The target was a WYL domain-containing protein from Mycobacteriaceae, possibly a single domain of the full protein. Its binding site combined helices, a strand and loops, with many aromatic side chains. Structures and binding outcomes alike were computed predictions, not measurements.

Target sequence: MRSGPDTSLFDPDTADPSLPTATLLIDRSASWMFDYYPLRVLKEFPDGSCEASMTYASEQWMTRFVLGFGAAVRVLAPAGLAEQVRQSASAALAAYRVGIDSAGE

Starting 75-residue minibinder: SMSEEELIKKIREAVEFLKEKPKEMSEDRLYDLMQYYYDYFKAQGSENAKEEMKRVFEKKLGGHPELLRLFRRIQ

Modelled complex:
């Protein structure tokens, strides 16, 4: 008999498919993501970048993950996630500007 | 939705990557990968997703101290 997980936890027939999906613009320098994460390529560009979709369970995780790539990964959709990433990046930049200004020259 | 087979494949690939190319998978990237799949299983309704994920990773990676430390950081 094939072993499987508990039916309530890992049964494909009972899995909830409603997890959100982000559309990302991924630079060639970040292409290693495709080896580890469930990305679906939507469009490829001549410069080696692409648009891809990625399912995620945590908006906070996704925000931190994208920020870690700097400019190499951008959120195209959903707009709420893109705005959250933008606001987090802006707050981090503002903190650096305060530190620089207070240090004096 | 990710199947069990796909998840096992992803975990196995991460283990092989660590054994062969540890300098290409930083501790932060490994933590992100672990947290991603933990969050994914938790969202699938598992009440024990963290403990099940921890047990699978410990078996696949052995008694690796860095993994135990990373598991403690997972929310």
């Amino acid at each position: 008999m094939r072993s499987g997980p508990d039916t309530s936890l890992f049964d494909p027939d009972t899995a909830d498919p409603s997890l959100p999906t982000a559309t990302l613009l991924i630079d060639r320098s970040a292409s290693w993501m495709f080896d580890y994460y469930p990305l679906r390529v939507l469009k490829e560009f001549p410069d080696g970048s692409c648009e891809a979709s990625m399912t995620y369970a945590s908006e906070q995780w996704m925000t931190r993950f994208v920020l870690g790539f700097g400019a190499a990964v951008r959120v195209l959709a959903p707009a709420g996630l893109a705005e959250q990433v933008r606001q987090s990046a802006s707050a981090a930049l503002a903190a650096y500007r305060v530190g620089i200004d207070s240090a004096g020259e | 939705s990710m199947s069990e087979e796909e998840l096992i494949k992803k975990i196995r690939e991460a283990v092989e990557f660590l054994k062969e190319k540890p300098k290409e998978m930083s501790e932060d990237r490994l933590y992100d990968l672990m947290q991603y799949y933990y969050d994914y299983f938790k969202a699938q309704g598992s009440e024990n997703a963290k403990e099940e994920m921890k047990r699978v990773f410990e078996k696949k990676l052995g008694g690796h101290p860095e993994l135990l430390r990373l598991f403690r950081r997972i929310q």

The binder approached mainly through its second helix, which lay against target residues including Tyr36, Tyr37, Thr55 and Trp61. Both chains had tyrosines numbered 36 and 37. Every mutation was made in the binder, on the running best.

## Mutant 1

The first mutant combined Glu13Gly, Arg29Lys, Tyr31Gly and Phe41Leu. Glu13 had no stable contact, while Arg29 lay against target Trp32, Tyr31 grazed target Arg64 and Phe41 met target Phe10. With these made, the binder was predicted to grip more loosely than the starting design. The pose shifted, Lys29 added contacts with target Phe69 and Tyr37, and Gly31 touched nothing steadily. Two glycines may have destabilized the helices, but no mutation was tested alone.

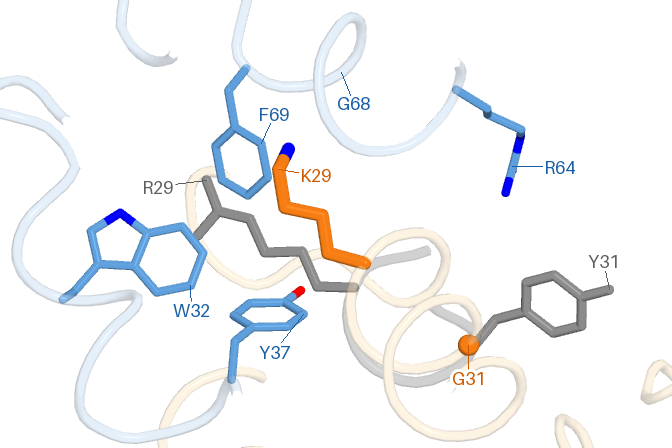
Arg29Lys and Tyr31Gly near target Trp32, Tyr37, Arg64 and Phe69, with old side chains gray, new ones orange and target residues blue. In every panel, a dashed line is a polar contact in that particular model; only those that persist from model to model count as bonds in the text.

## Mutant 2

Tyr40Gln and Phe41Tyr changed neighbors in helix 2 that rested on target Leu19 and Thr55, and on target Phe10, respectively. The complex was predicted to form more readily, and this became the running best. In a shifted pose, Gln40 hydrogen-bonded to target Thr55 and packed against Phe10 and Tyr56. Tyr41 kept its ring on target Phe10 and bonded to the target's Asp6 backbone. Binder Lys10 also gained a salt bridge to target Asp6. The added polar contacts plausibly helped.

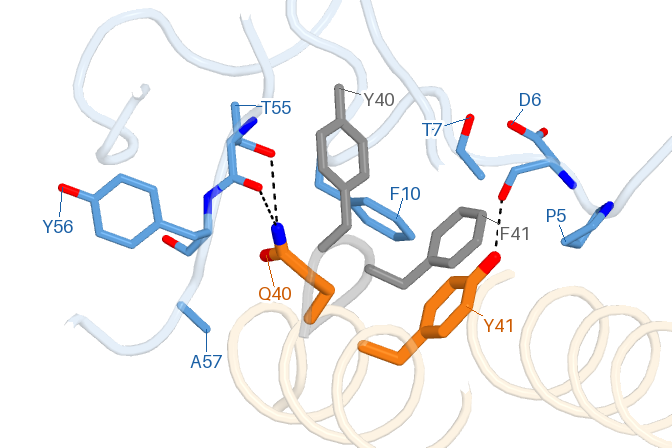
Tyr40Gln and Phe41Tyr beside target Asp6, Phe10, Thr55 and Tyr56.

## Mutant 3

Leu33Ile altered a residue lying on target Tyr36 and Tyr37. Tyr36Phe altered one nestled among target Phe10, Tyr37, Pro38, Met54 and Trp61 and hydrogen-bonded to the Thr55 backbone. Under these mutations, predicted affinity fell sharply. Ile33 kept the old contacts, but Phe36 lost the hydrogen bond and the pose moved. The missing hydroxyl was the likelier cause.

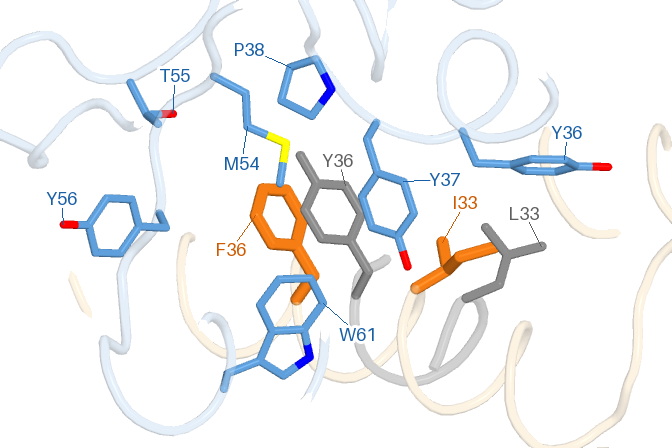
Tyr36Phe and Leu33Ile among target Tyr36, Tyr37, Pro38, Thr55 and Trp61.

## Mutant 4

Lys10Arg changed the salt-bridge partner of target Asp6, and Tyr36Ile replaced the ring beside target Pro38 and Trp61. The target was predicted to find this a far looser partner. No reliable pose emerged. Isoleucine probably could neither fill the tyrosine's space nor bond to target Thr55, although Arg10 may have contributed.

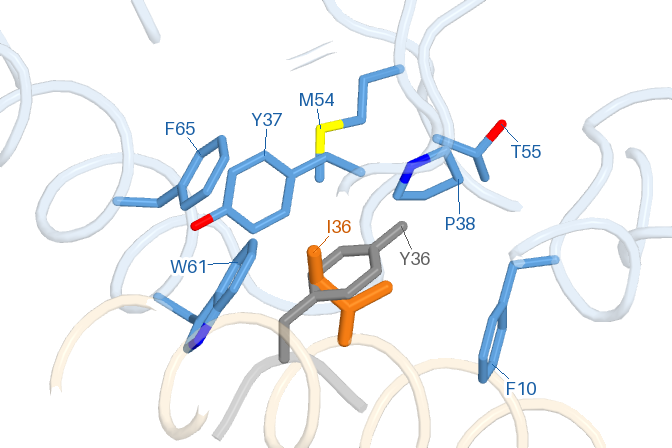
Tyr36Ile with target Tyr37, Pro38, Met54, Thr55 and Trp61.

## Mutant 5

Arg29Ile replaced a residue that lay on target Trp32 and Phe69 and bonded to the Gly68 backbone. Asp32Trp replaced one with a salt bridge to target Arg64 and a backbone hydrogen bond to Trp61. As modeled, the pair severely impaired binding. The binder could not be placed with confidence, perhaps because two charged anchors had given way to hydrophobic groups.

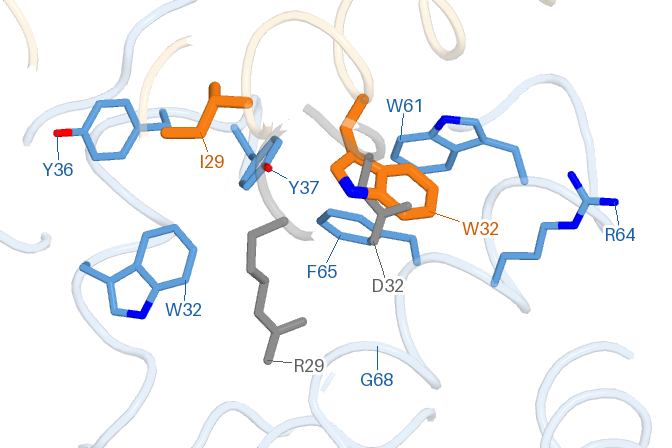
Asp32Trp and Arg29Ile near target Trp32, Trp61, Arg64 and Gly68.

## Mutant 6

Glu4Asp shortened a residue with no lasting target contact, and Gln35Glu put a charge on one resting against target Trp61. The binder was expected to grip about as tightly as the running best, which was retained. Glu35 stayed on target Trp61 and formed a salt bridge with Arg64. The cost of removing water from the charges may have offset their attraction.

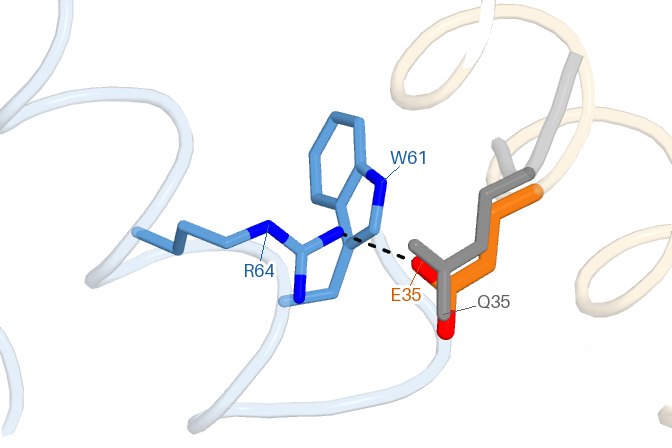
Gln35Glu beside target Trp61 and Arg64.

## Mutant 7

Phe17Arg replaced a helix 1 ring touching target Gly4, Pro5 and Tyr36, while Glu24Gln changed a loop residue that only brushed target Tyr36. The complex was predicted to form much less readily. Gln24 reached target Trp32 and Arg17 held target Tyr36, but the pose shifted and the binder lost contacts with target Pro5, Asp6 and Leu9. The ring had probably helped seat that target loop.

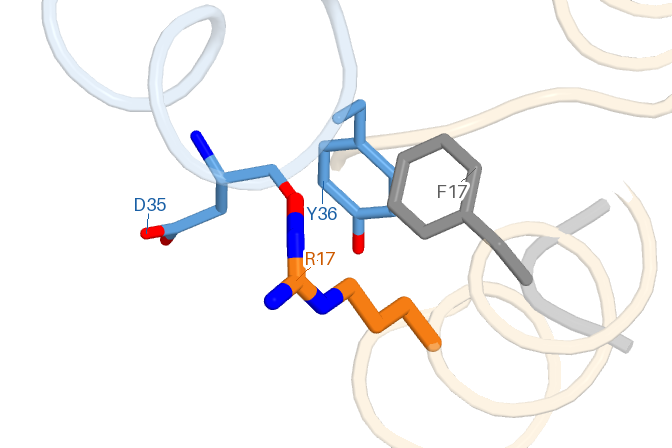
Phe17Arg near target Asp35 and Tyr36, with the old binder laid onto the new pose.

## Mutant 8

Lys10Arg and Phe17Val changed residues facing the target's N-terminal loop. They came with Asp32Ser, at the salt bridge to target Arg64, and Leu33Val, on target Tyr36 and Tyr37. Computed affinity moved downward. In a shifted pose, Arg10 turned to target Thr14 and Val17 to target Leu9 and Phe10. Val33 kept its contacts, and Ser32 kept only the backbone bond. Losing the salt bridges at positions 10 and 32 may have mattered.

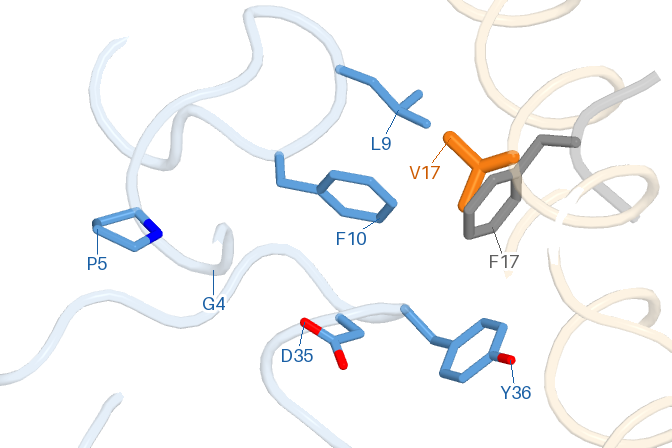
Phe17Val near target Pro5, Leu9, Phe10 and Tyr36.

## Mutant 9

Leu33Glu introduced an acid against target Tyr36 and Tyr37, and Tyr41Trp enlarged the residue touching target Phe10 and the Asp6 backbone. The modeled binder was a much looser partner. Glu33 kept the same neighbors, while Trp41 lost the hydrogen bond. A charge confined against aromatic rings was likely costly, though the two effects were not separated.

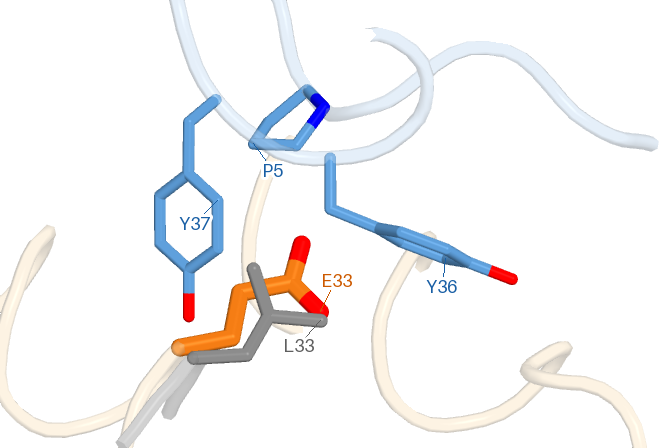
Leu33Glu with target Pro5, Tyr36 and Tyr37.

## Mutant 10

Glu4Asp was tried alone, at a helix 1 position with no steady target contact. In the model it enhanced binding, and it was carried forward. Asp4 likewise had no steady contact, although binder Tyr31 now packed against target Arg64. The contacts offered no clear explanation.

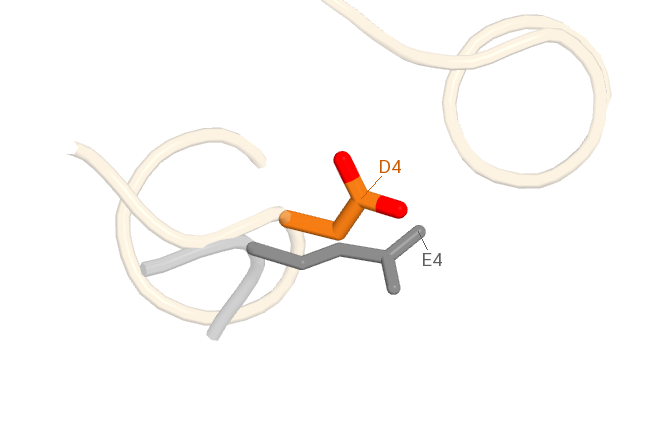
Glu4Asp, with no target residue close enough to be drawn.

## Mutant 11

Tyr31Lys removed the ring lying on target Arg64. Gln35Glu changed a residue that touched target Trp61 and now hydrogen-bonded to Arg64. The binder was predicted to grip far more loosely than the running best. Glu35 made its salt bridge, but Lys31 found no stable partner. The pose shifted, breaking binder contacts with target Asp6 and Leu9, which may have accounted for the decline.

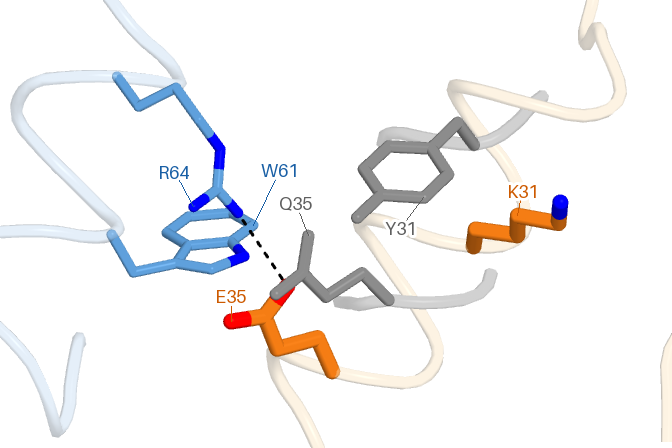
Gln35Glu and Tyr31Lys beside target Trp61 and Arg64.

## Mutant 12

Tyr31Lys and Gln35Glu, both by target Arg64, were joined by Met2Leu and Gln40Val. Met2 had touched target Leu9, and Gln40 had packed on target Phe10 and Tyr56 and bonded to Thr55. The complex was predicted to form more readily, so all four were kept.

Val40 retained the aromatic packing without the hydrogen bonds. Glu35 paired with target Arg64, although Lys31 brought a like charge nearby. Leu2 grazed target Thr14, and binder Ser1 gained a backbone hydrogen bond to it. Comparison with mutant 11 pointed to Leu2, Val40 or both, possibly through a snugger hydrophobic fit or the new N-terminal contact.

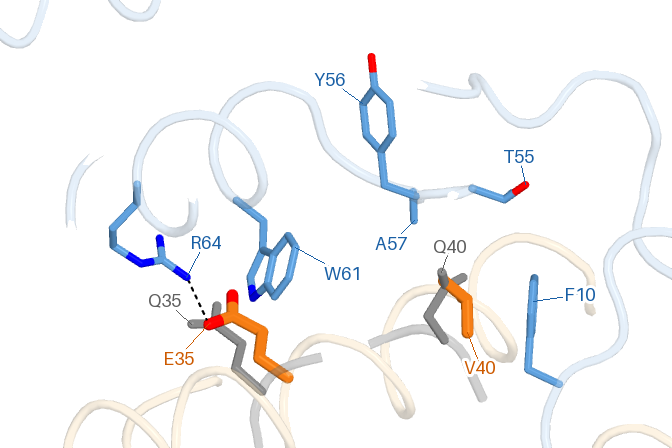
Gln40Val and Gln35Glu with target Phe10, Thr55, Tyr56, Trp61 and Arg64.

## Mutant 13

Glu13Gln neutralized a residue that skimmed target Ser8 and Leu9. Predicted affinity hardly moved, and the running best stood. Gln13 still brushed target Leu9, suggesting that charge mattered little at this edge.

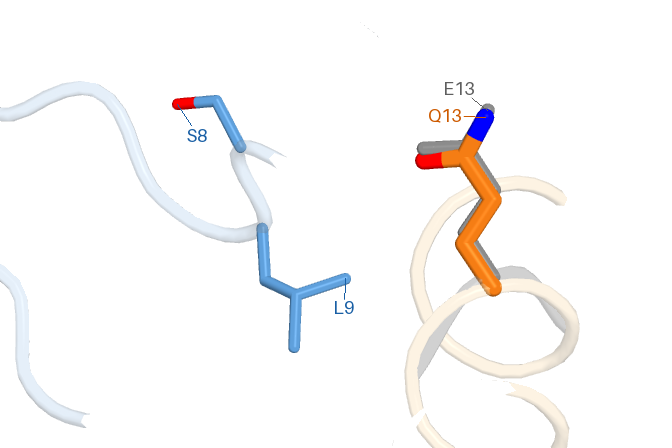
Glu13Gln near target Ser8 and Leu9.

## Mutant 14

This mutant combined Met25Tyr, Arg29Phe, Tyr36Leu and Gln44Ile. Met25 had touched target Tyr36, Arg29 target Trp32, Gly68 and Phe69, and binder Tyr36 the pocket by target Thr55. Gln44 had met target Ala15, Asp16 and Leu19. The target was expected to find this a far looser partner. No dependable pose was obtained. Side chains at positions 29, 36 and 44 could no longer bond to the target backbone, a plausible shared cause.

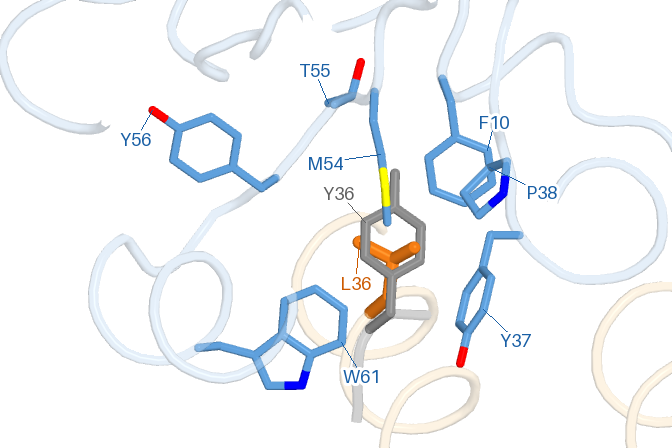
Tyr36Leu among target Tyr37, Pro38, Met54, Thr55, Tyr56 and Trp61.

## Mutant 15

Val40Gln restored glutamine where valine lay on target Phe10 and Tyr56, and Lys59Glu reversed a helix 3 charge with no steady target contact. Modeled binding was greatly impaired. Gln40 bonded to target Thr55 and the Ala57 backbone but left Phe10, and binder Ser1 lost its bond to target Thr14. This hinted that packing counted for more than hydrogen bonds here, though Glu59 might also have been repelled by the acidic target.

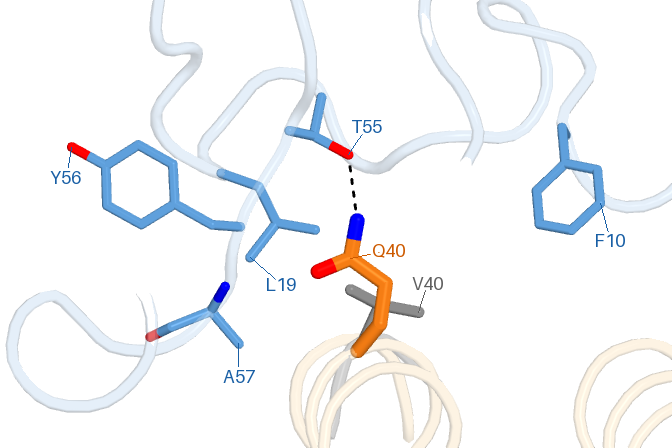
Val40Gln near target Phe10, Thr55, Tyr56 and Ala57.

## Mutant 16

Tyr36Thr alone replaced the binder ring that sat among target Tyr37, Pro38, Met54, Tyr56 and Trp61 and bonded to the Thr55 backbone. The predicted grip was far looser than that of the running best. The pose became uncertain. Threonine kept a hydroxyl but presumably lacked the reach and bulk. Together with the other replacements, this suggested that both ring and hydroxyl were needed.

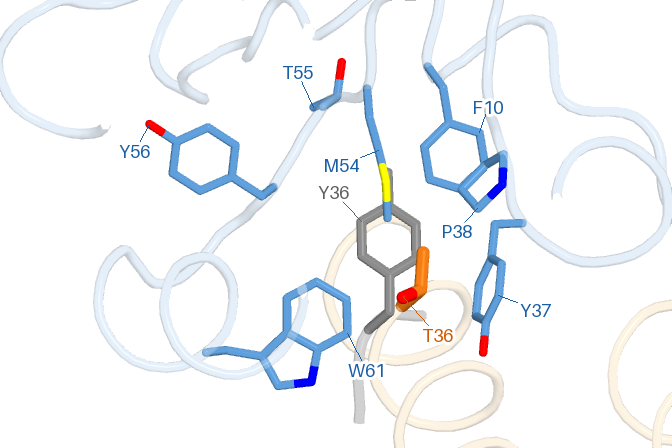
Tyr36Thr with target Tyr37, Pro38, Met54, Thr55, Tyr56 and Trp61.

## Mutant 17

Arg29Lys changed the residue spanning target Trp32, Gly68 and Phe69, and Asp32His changed a salt-bridge partner of target Arg64. The complex was predicted to form much less readily. Lys29 held only target Trp32, and His32 kept only its backbone bond to target Trp61. Arginine's broad, hydrogen-bonding tip and aspartate's charge were probably both useful, though neither was isolated.

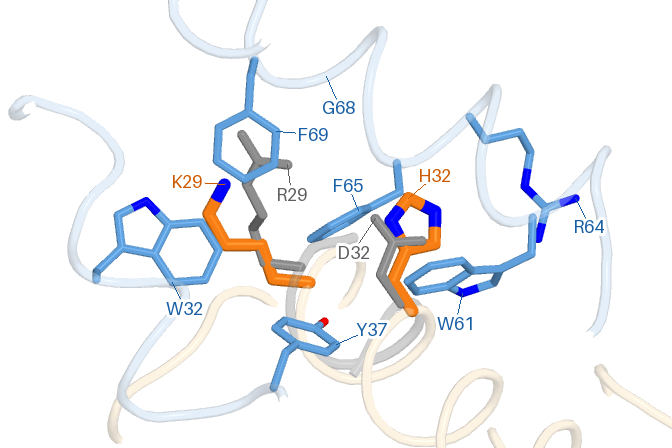
Asp32His and Arg29Lys near target Trp32, Trp61, Arg64, Gly68 and Phe69.

## The resulting design

Mutant 12 was the best overall, with a confidently modeled interface and far stronger predicted binding than the start. It carried Met2Leu, Glu4Asp, Tyr31Lys, Gln35Glu, Tyr40Val and Phe41Tyr.

Final sequence: SLSDEELIKKIREAVEFLKEKPKEMSEDRLKDLMEYYYDVYKAQGSENAKEEMKRVFEKKLGGHPELLRLFRRIQ

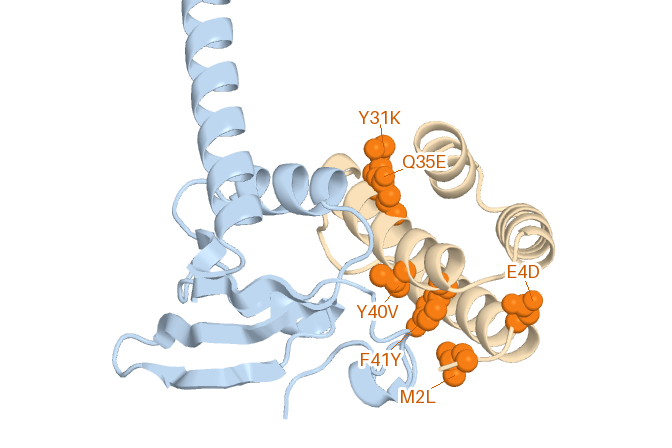
The whole final complex, with the target pale blue, the binder pale orange and side chains differing from the start as orange spheres.

The predictions favored a helix anchored by binder Tyr36, its ring among target Tyr37, Pro38, Met54, Tyr56 and Trp61 and its hydroxyl at the Thr55 backbone. Evidence for the other interface positions came mostly from combined mutations. It supported binder Arg29 against target Trp32 and Phe69, an acid at position 32 facing target Arg64, and hydrophobic Leu33 on the target's tyrosine pair. It also favored a compact hydrophobic residue at 40 and tyrosine at 41 by target Phe10, with Phe17 against the target's N-terminal loop.

The predictions disfavored replacing binder Tyr36, removing the acid at 32, or putting charges at 17 or 33. An extra salt bridge from position 35 brought no clear predicted gain, so new polar contacts were a poor reason to give up existing packing.